# Shaping a minibinder for a spore coat protein U/FanG domain

The target is a spore coat protein U/FanG domain-containing protein from Limnohabitans, possibly just one domain of it.

Target sequence: MNCIQRNLRNLLPLLGMCCAMGSHAATQTATMDVSATIVASCKLSVMGLKFDNVEPGVDKNAAAVLASTCTSGTAYTLDLSNGGHSTTTGGTGDQFRRQMASGNNRLPYILYKDGGAEIGASAAGAGNNNLLTDGMGNGYEKSMNIYGRVIGAETKNSRAGNYSDQVVVTIAF

Starting binder, 65 residues: MSWFEEFKEMFEKVKESLKDDVVVSSLSVDVDDGLSVVEVEYKDTGKKYKRIYDKDGNLLEEEEI

This is the structural model for those sequences.
Amino acid sequence: MNCIQRNLRNLLPLLGMCCAMGSHAATQTATMDVSATIVASCKLSVMGLKFDNVEPGVDKNAAAVLASTCTSGTAYTLDLSNGGHSTTTGGTGDQFRRQMASGNNRLPYILYKDGGAEIGASAAGAGNNNLLTDGMGNGYEKSMNIYGRVIGAETKNSRAGNYSDQVVVTIAF
Amino acid sequence: MSWFEEFKEMFEKVKESLKDDVVVSSLSVDVDDGLSVVEVEYKDTGKKYKRIYDKDGNLLEEEEI
Repeated sequence: MNCIQRNLRNLLPLLGMCCAMGSHAATQTATMDVSATIVASCKLSVMGLKFDNVEPGVDKNAAAVLASTCTSGTAYTLDLSNGGHSTTTGGTGDQFRRQMASGNNRLPYILYKDGGAEIGASAAGAGNNNLLTDGMGNGYEKSMNIYGRVIGAETKNSRAGNYSDQVVVTIAF
Repeated sequence: MSWFEEFKEMFEKVKESLKDDVVVSSLSVDVDDGLSVVEVEYKDTGKKYKRIYDKDGNLLEEEEI
């Protein structure tokens, strides 16, 4: 009943025949090798630990925050040096004090990690007395506290002055 | 409560009270007085302030240094 559409269909076969005689789709592929390397790394920052004014005979406390960021899956350790003026290069808290200095004068102090454990001396080839923590990086910043104390009983004869020390924080990965 | 536990609690209270607009450059605690003295630096201006906190982490005083 659609004579125009049937007639147009008859004309369209000639045009459709041209379209149906189209090309075969051929494809070519090549592989681009893509690569990257993520290098294990750690970043470290530490706040200064400042006792401010110390009154002879009076206990003084201070704290600092240490922050580290290691790439995911990177094992690491954090430790402290003895500082520049410690009473000894080894041992535990009963024979060991870190000391601040003012010229030839000394002001003893103690560092602690979380839980109240004393951060002891760095010892060559021995124990983990100076270890803060070990861990595994996850790509995010992690922080921990370092606590400091000047014991008042150890300051009764301390001379006036500006006291300082430098303690090296090491992250090994 | 030991002196260390009291010290840690006071320090943690101060840390909880800090906002992300400052960097803490130092903190000292007088456990007997129940006060913490904190030096901060504002991230946007670089200006430094001395803050005094109570044992519960309430800011009592702030003064530019």

The site includes the target's K60–V65 strand, strand residues Y112, N145, Y147 and R149, and loops around K50 and D114. The binder meets it mainly with its first helix and first strand. Nothing here is measured in a lab: structures and outcomes alike are computed predictions.

Every change is to the binder, and each mutant is built on and compared with the current lead, initially the starting design.

## The helix and the sheet beside it

Q: Helix residue W3 packs on target Y112 and R149, F4 on Y112, G115, G116 and Y147, and K8 on Y147 while salt-bridging D114. What do W3→G, F4→W and K8→M do?

A: The mutant comes out far behind in the prediction, with no reliable pose. Losing a ring, enlarging another and removing a charge could each contribute.

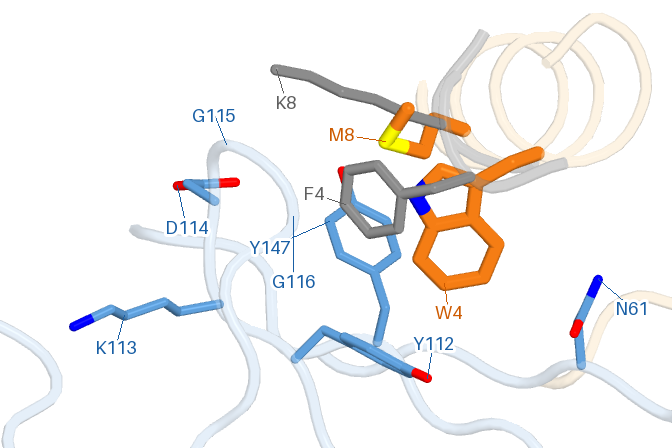
F4→W and K8→M near target Y112, D114 and Y147, with old side chains gray, new ones orange and target residues blue. Throughout, dashed lines are the polar contacts of just the one model drawn; the text goes by what most predictions agree on, which may be fewer bonds.

Q: What about W3→Q and F4→H at those ring contacts, with E12→Y replacing the helix's hydrogen bond from E12 to target N145?

A: This lands far behind and cannot be placed with confidence. More polar side chains may cover the target's tyrosines poorly.

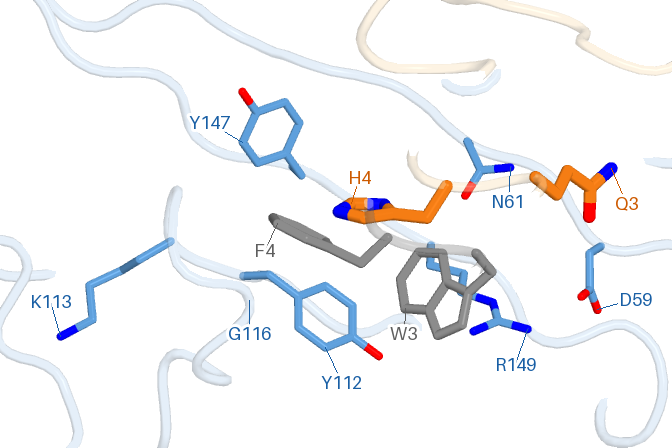
F4→H and W3→Q near target Y112, Y147 and R149.

Q: K8 pairs with target D114, second-strand E39 with target K50, and first-strand V29 bonds backbone to backbone with target N61. How do K8→I, V29→Y and E39→H fare?

A: The prediction puts them behind, without a dependable pose. Giving up both salt bridges is one possible cause.

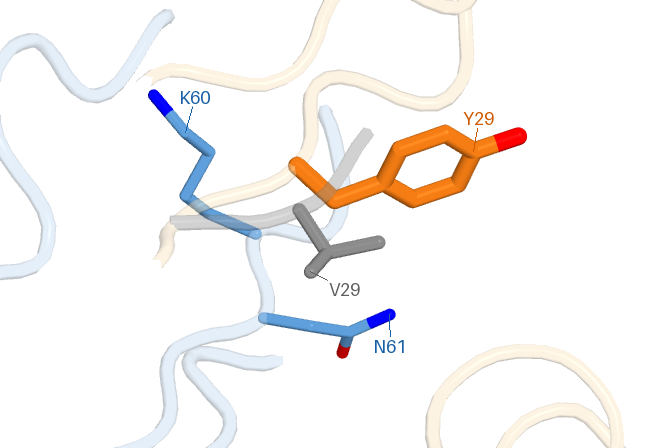
V29→Y beside target K60 and N61.

Q: Helix residue K15 hydrogen-bonds to target N145, strand residue S28 rests on A62, and V29 pairs with N61. What follows from K15→M, S28→K and V29→I?

A: The mutant falls far behind, its position uncertain. Methionine cannot keep lysine's hydrogen bond, and the new lysine may sit uneasily near target K50 and K60.

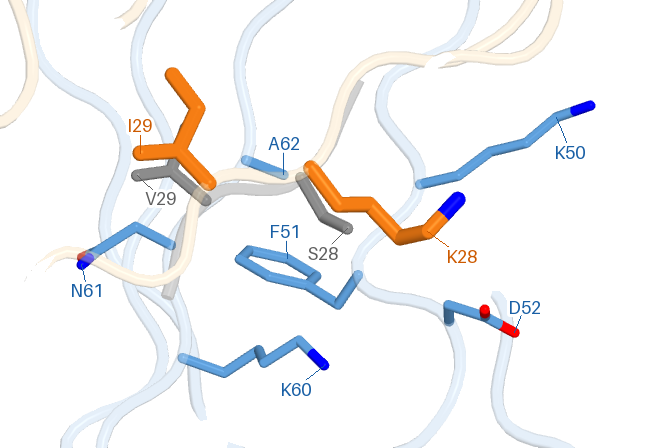
S28→K and V29→I near target K50, K60, N61 and A62.

Q: Helix residue F7 lies against target N61, A62, A63 and Y147. What if F7→Y joins K8→Y and E12→Q, at the contacts with target D114 and N145?

A: Far behind is the computed result, with no settled pose. Added bulk or lost charges could be responsible.

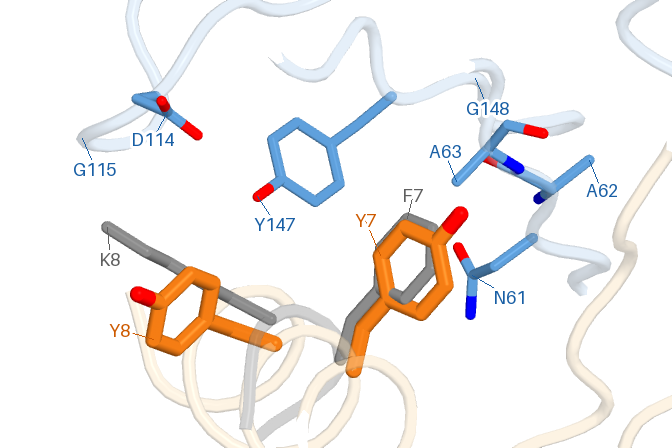
F7→Y and K8→Y near target A63, D114 and Y147.

Q: What does E39→D alone do, shortening the salt-bridge partner of target K50?

A: It comes out about level. The bridge disappears and D39 sits near the like-charged target D52, suggesting that this pairing contributes little.

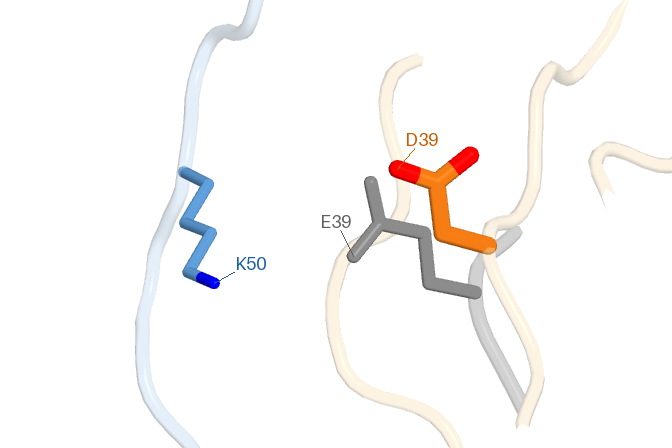
E39→D beside target K50.

## The helix face and the strand edge

Q: F7 and K8 both touch target Y147, and strand residue V24 touches M47. Where do F7→L, K8→L and V24→A leave the design?

A: Behind in the prediction, with no trustworthy pose. Reduced packing or the lost bridge to target D114 might explain it.

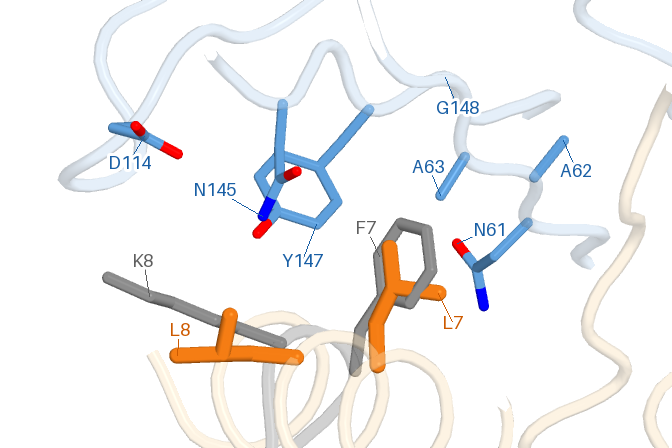
F7→L and K8→L near target A63, D114 and Y147.

Q: Helix residue F11 covers target A63, N145 and Y147. What happens with F11→Y plus W3→Y and F7→H, which replace rings touching target Y112 and Y147, respectively?

A: The mutant trails far behind and finds no convincing placement. Aromatic rings are apparently not interchangeable here, perhaps because the new polar groups lack partners.

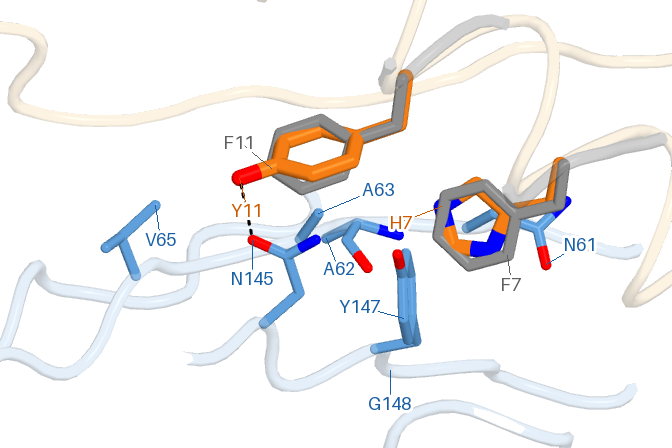
F7→H and F11→Y near target A63, N145 and Y147.

Q: What does F7→W alone do where phenylalanine meets target N61–A63 and Y147?

A: It comes out behind, and its pose is unresolved. The larger double ring may not fit this space.

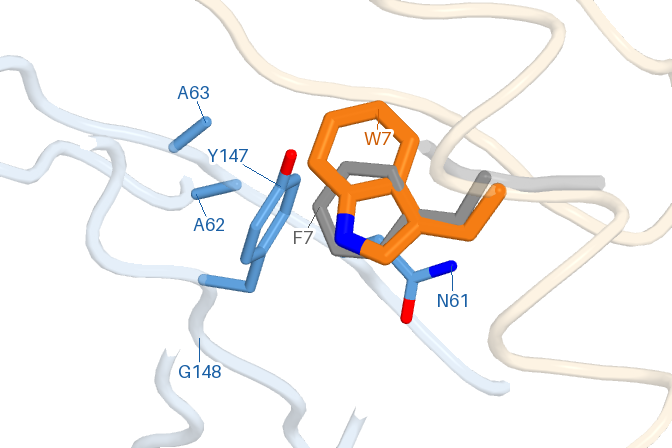
F7→W near target N61, A63 and Y147.

Q: How about F7→D in that spot, S25→A where the strand grazes target M47 and G48, and V29→M opposite target N61?

A: These finish behind, with no firm pose. Burying aspartate's charge could be costly, though it is not tested alone.

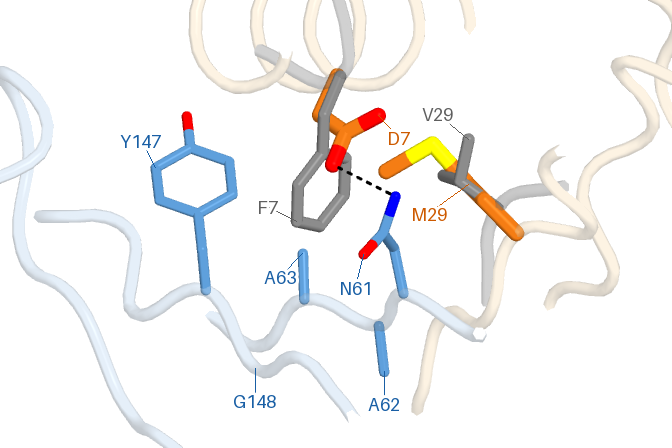
F7→D and V29→M near target N61, A63 and Y147.

Q: And F7→M alone, replacing the ring against target N61–A63 and Y147?

A: The prediction is about even, so the current lead stays. M7 keeps target N61 and Y147 but leaves A62 and A63, while W3 gains N61 and F11 gains V65. These shifts may offset one another.

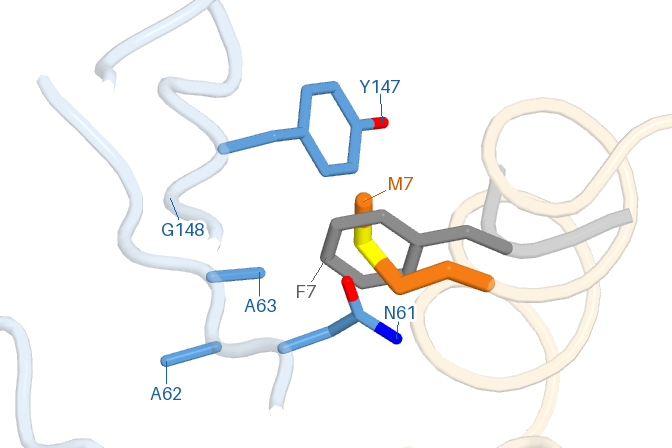
F7→M near target N61, A63 and Y147.

Q: F4 rests on target Y112, G115, G116 and Y147. What does F4→Q do?

A: The mutant drops behind and lacks a reliable pose. A flexible amide probably cannot replace a flat, nonpolar ring among tyrosines and glycines.

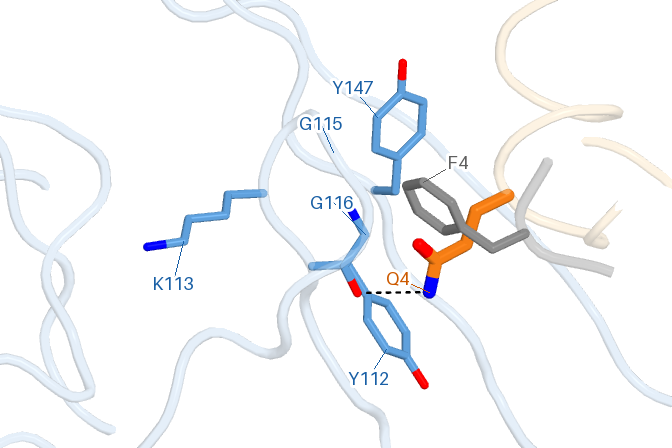
F4→Q near target Y112, G115, G116 and Y147.

Q: On the first strand, L27 and V29 make backbone hydrogen bonds with target A63 and N61, while S28 touches A62. What comes of L27→V, S28→A and V29→I?

A: The mutant comes out far ahead in the prediction and becomes the current lead, carrying all three changes forward. Both backbone pairings remain, V27 adds packing on target M47, and A28 moves onto F51. F11 trades target Y147 for V65.

Valine and isoleucine branch close to the backbone and favor strands, while alanine offers a small nonpolar contact. Together they may steady the paired edge, but no single change can be credited.

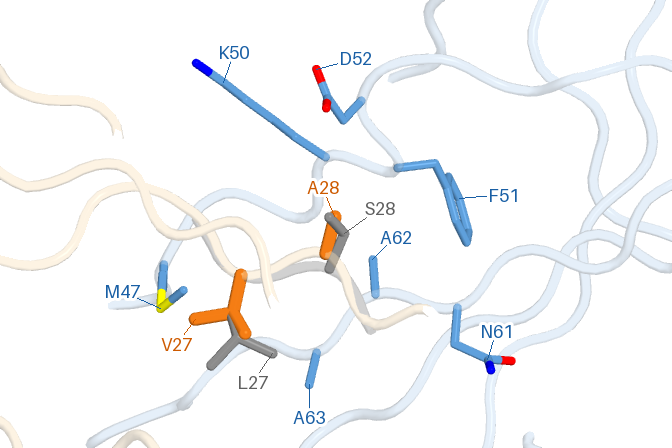
S28→A and L27→V near target M47, F51, A62 and A63.

## The tyrosine patch and the paired strands

Q: What does F4→Y do, adding a hydroxyl to the ring on target Y112, G115, G116 and Y147?

A: It ends far behind. Y4 hydrogen-bonds to the backbone of target G115 and keeps the other packing, except on Y112. The new bond probably does not repay that loss and the cost of burying a hydroxyl.

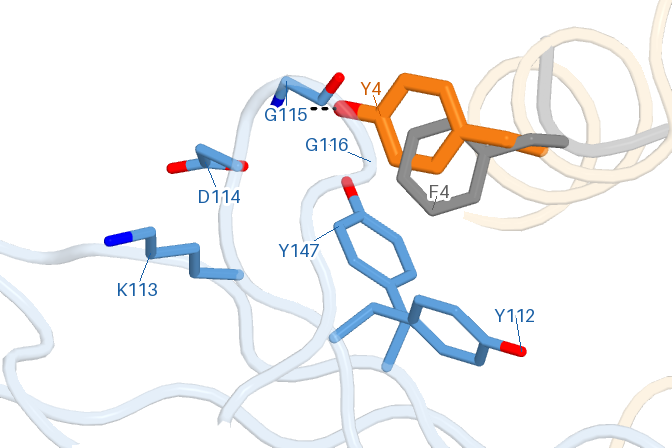
F4→Y near target Y112, G115, G116 and Y147.

Q: F7 packs on target N61–A63 and Y147, V24 on M47, and S26 on K50. How do F7→R, V24→I and S26→G compare?

A: The prediction leaves them far behind. R7 packs on and hydrogen-bonds to target N61, but loses Y147 and approaches the positive R149. I24 keeps M47, I29 adds packing on N61, and G26 only brushes the target. Charge repulsion and a floppier strand are plausible causes.

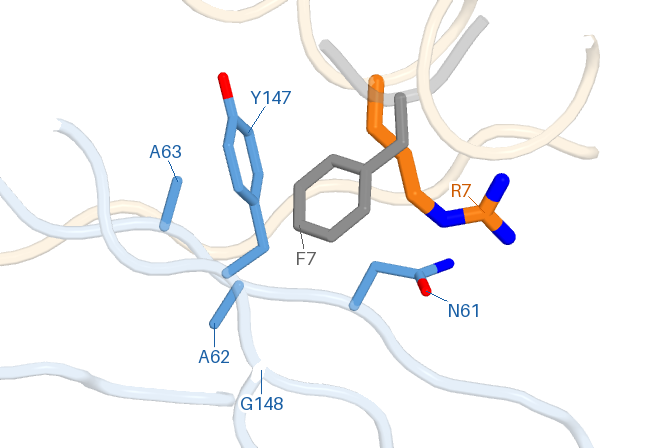
F7→R near target N61, A63 and Y147.

Q: W3 covers target Y112 and R149, A28 touches F51, and second-strand V37 grazes D52. What do W3→E, A28→D and V37→Y bring?

A: The mutant slips far behind, and its pose shifts. E3 only skims target N61, D28 nears the negative D52, and Y37 finds no lasting contact. F4 and F11 pick up contacts, but V27 loses its backbone bond to target A63. Repulsion and the missing tryptophan may both unseat the binder.

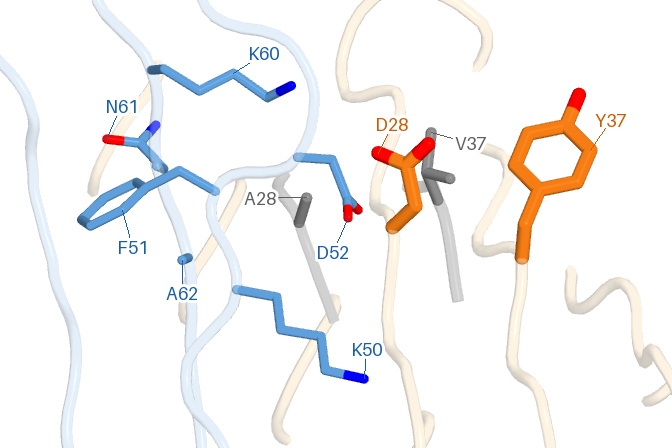
A28→D and V37→Y near target K50, F51 and D52.

Q: F7 still touches target N61–A63 and Y147. What does F7→M do alongside V27, A28 and I29?

A: It comes out ahead in the prediction and is kept in the current lead. M7 packs on target N61 and Y147, and F11 regains Y147. Flexible methionine may let its neighbor settle better. Since the same change was neutral earlier, its benefit seems to depend on the altered strand.

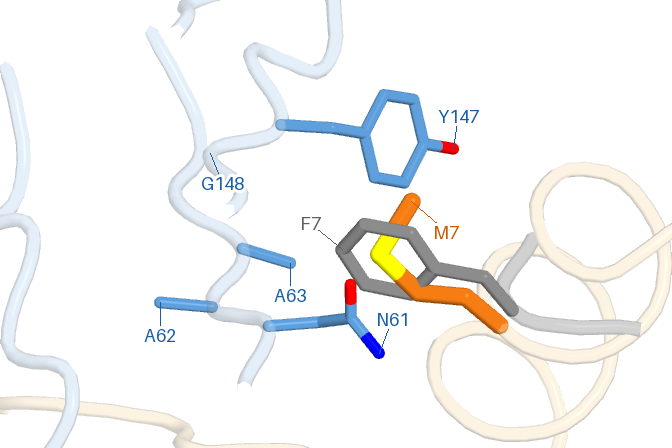
F7→M near target N61, A62, A63 and Y147.

Q: F4 sits on target Y112, G115, G116 and Y147, K15 bonds to N145, and A28 touches F51. What about F4→M, K15→E and A28→M?

A: The mutant winds up far behind, with no credible pose. The lost ring, reversed charge or extra bulk could each be responsible.

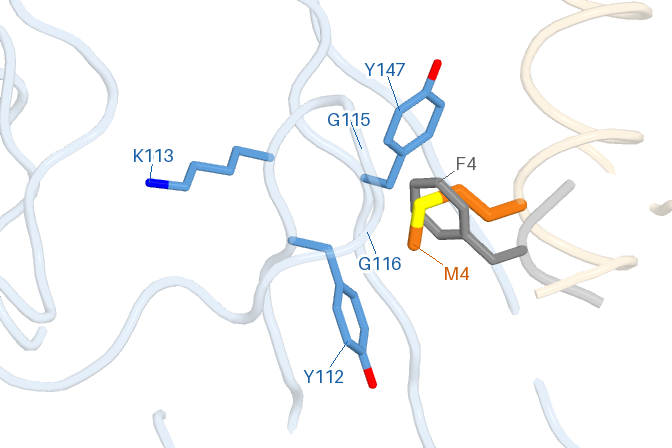
F4→M near target Y112, G115, G116 and Y147.

## The whole interface

The best design carries F7→M, L27→V, S28→A and V29→I. It comes out far ahead of the start, with a confidently predicted interface.

Final sequence: MSWFEEMKEMFEKVKESLKDDVVVSSVAIDVDDGLSVVEVEYKDTGKKYKRIYDKDGNLLEEEEI

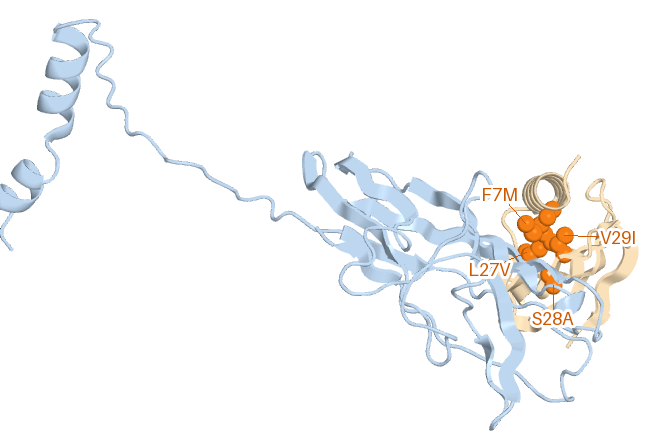
The final complex, with the target pale blue, the binder pale orange and side chains that differ from the start as orange spheres.

Q: What does this target want from a binder?

A: The predictions favor a strand paired with the backbone of target N61 and A63, with branched V27 and I29 flanking a small A28 against target F51. These residues succeed as a set, and every mutant with a larger or charged residue at binder position 28 falls behind.

On the helix, they favor phenylalanine at position 4, where even an added hydroxyl is costly, and a nonpolar side chain of moderate size at 7, with methionine best beside the revised strand. W3 and F11 cover target Y112 and Y147, K8 pairs with D114, and E12 and K15 bond to N145. These five seem worth keeping, though they are only changed in combinations. E39's salt bridge appears dispensable.

The predictions argue against tryptophan at binder position 7 and polar replacements at 4. More tentatively, they disfavor positive charge at 7, near target R149, and negative charge at 28, near target D52.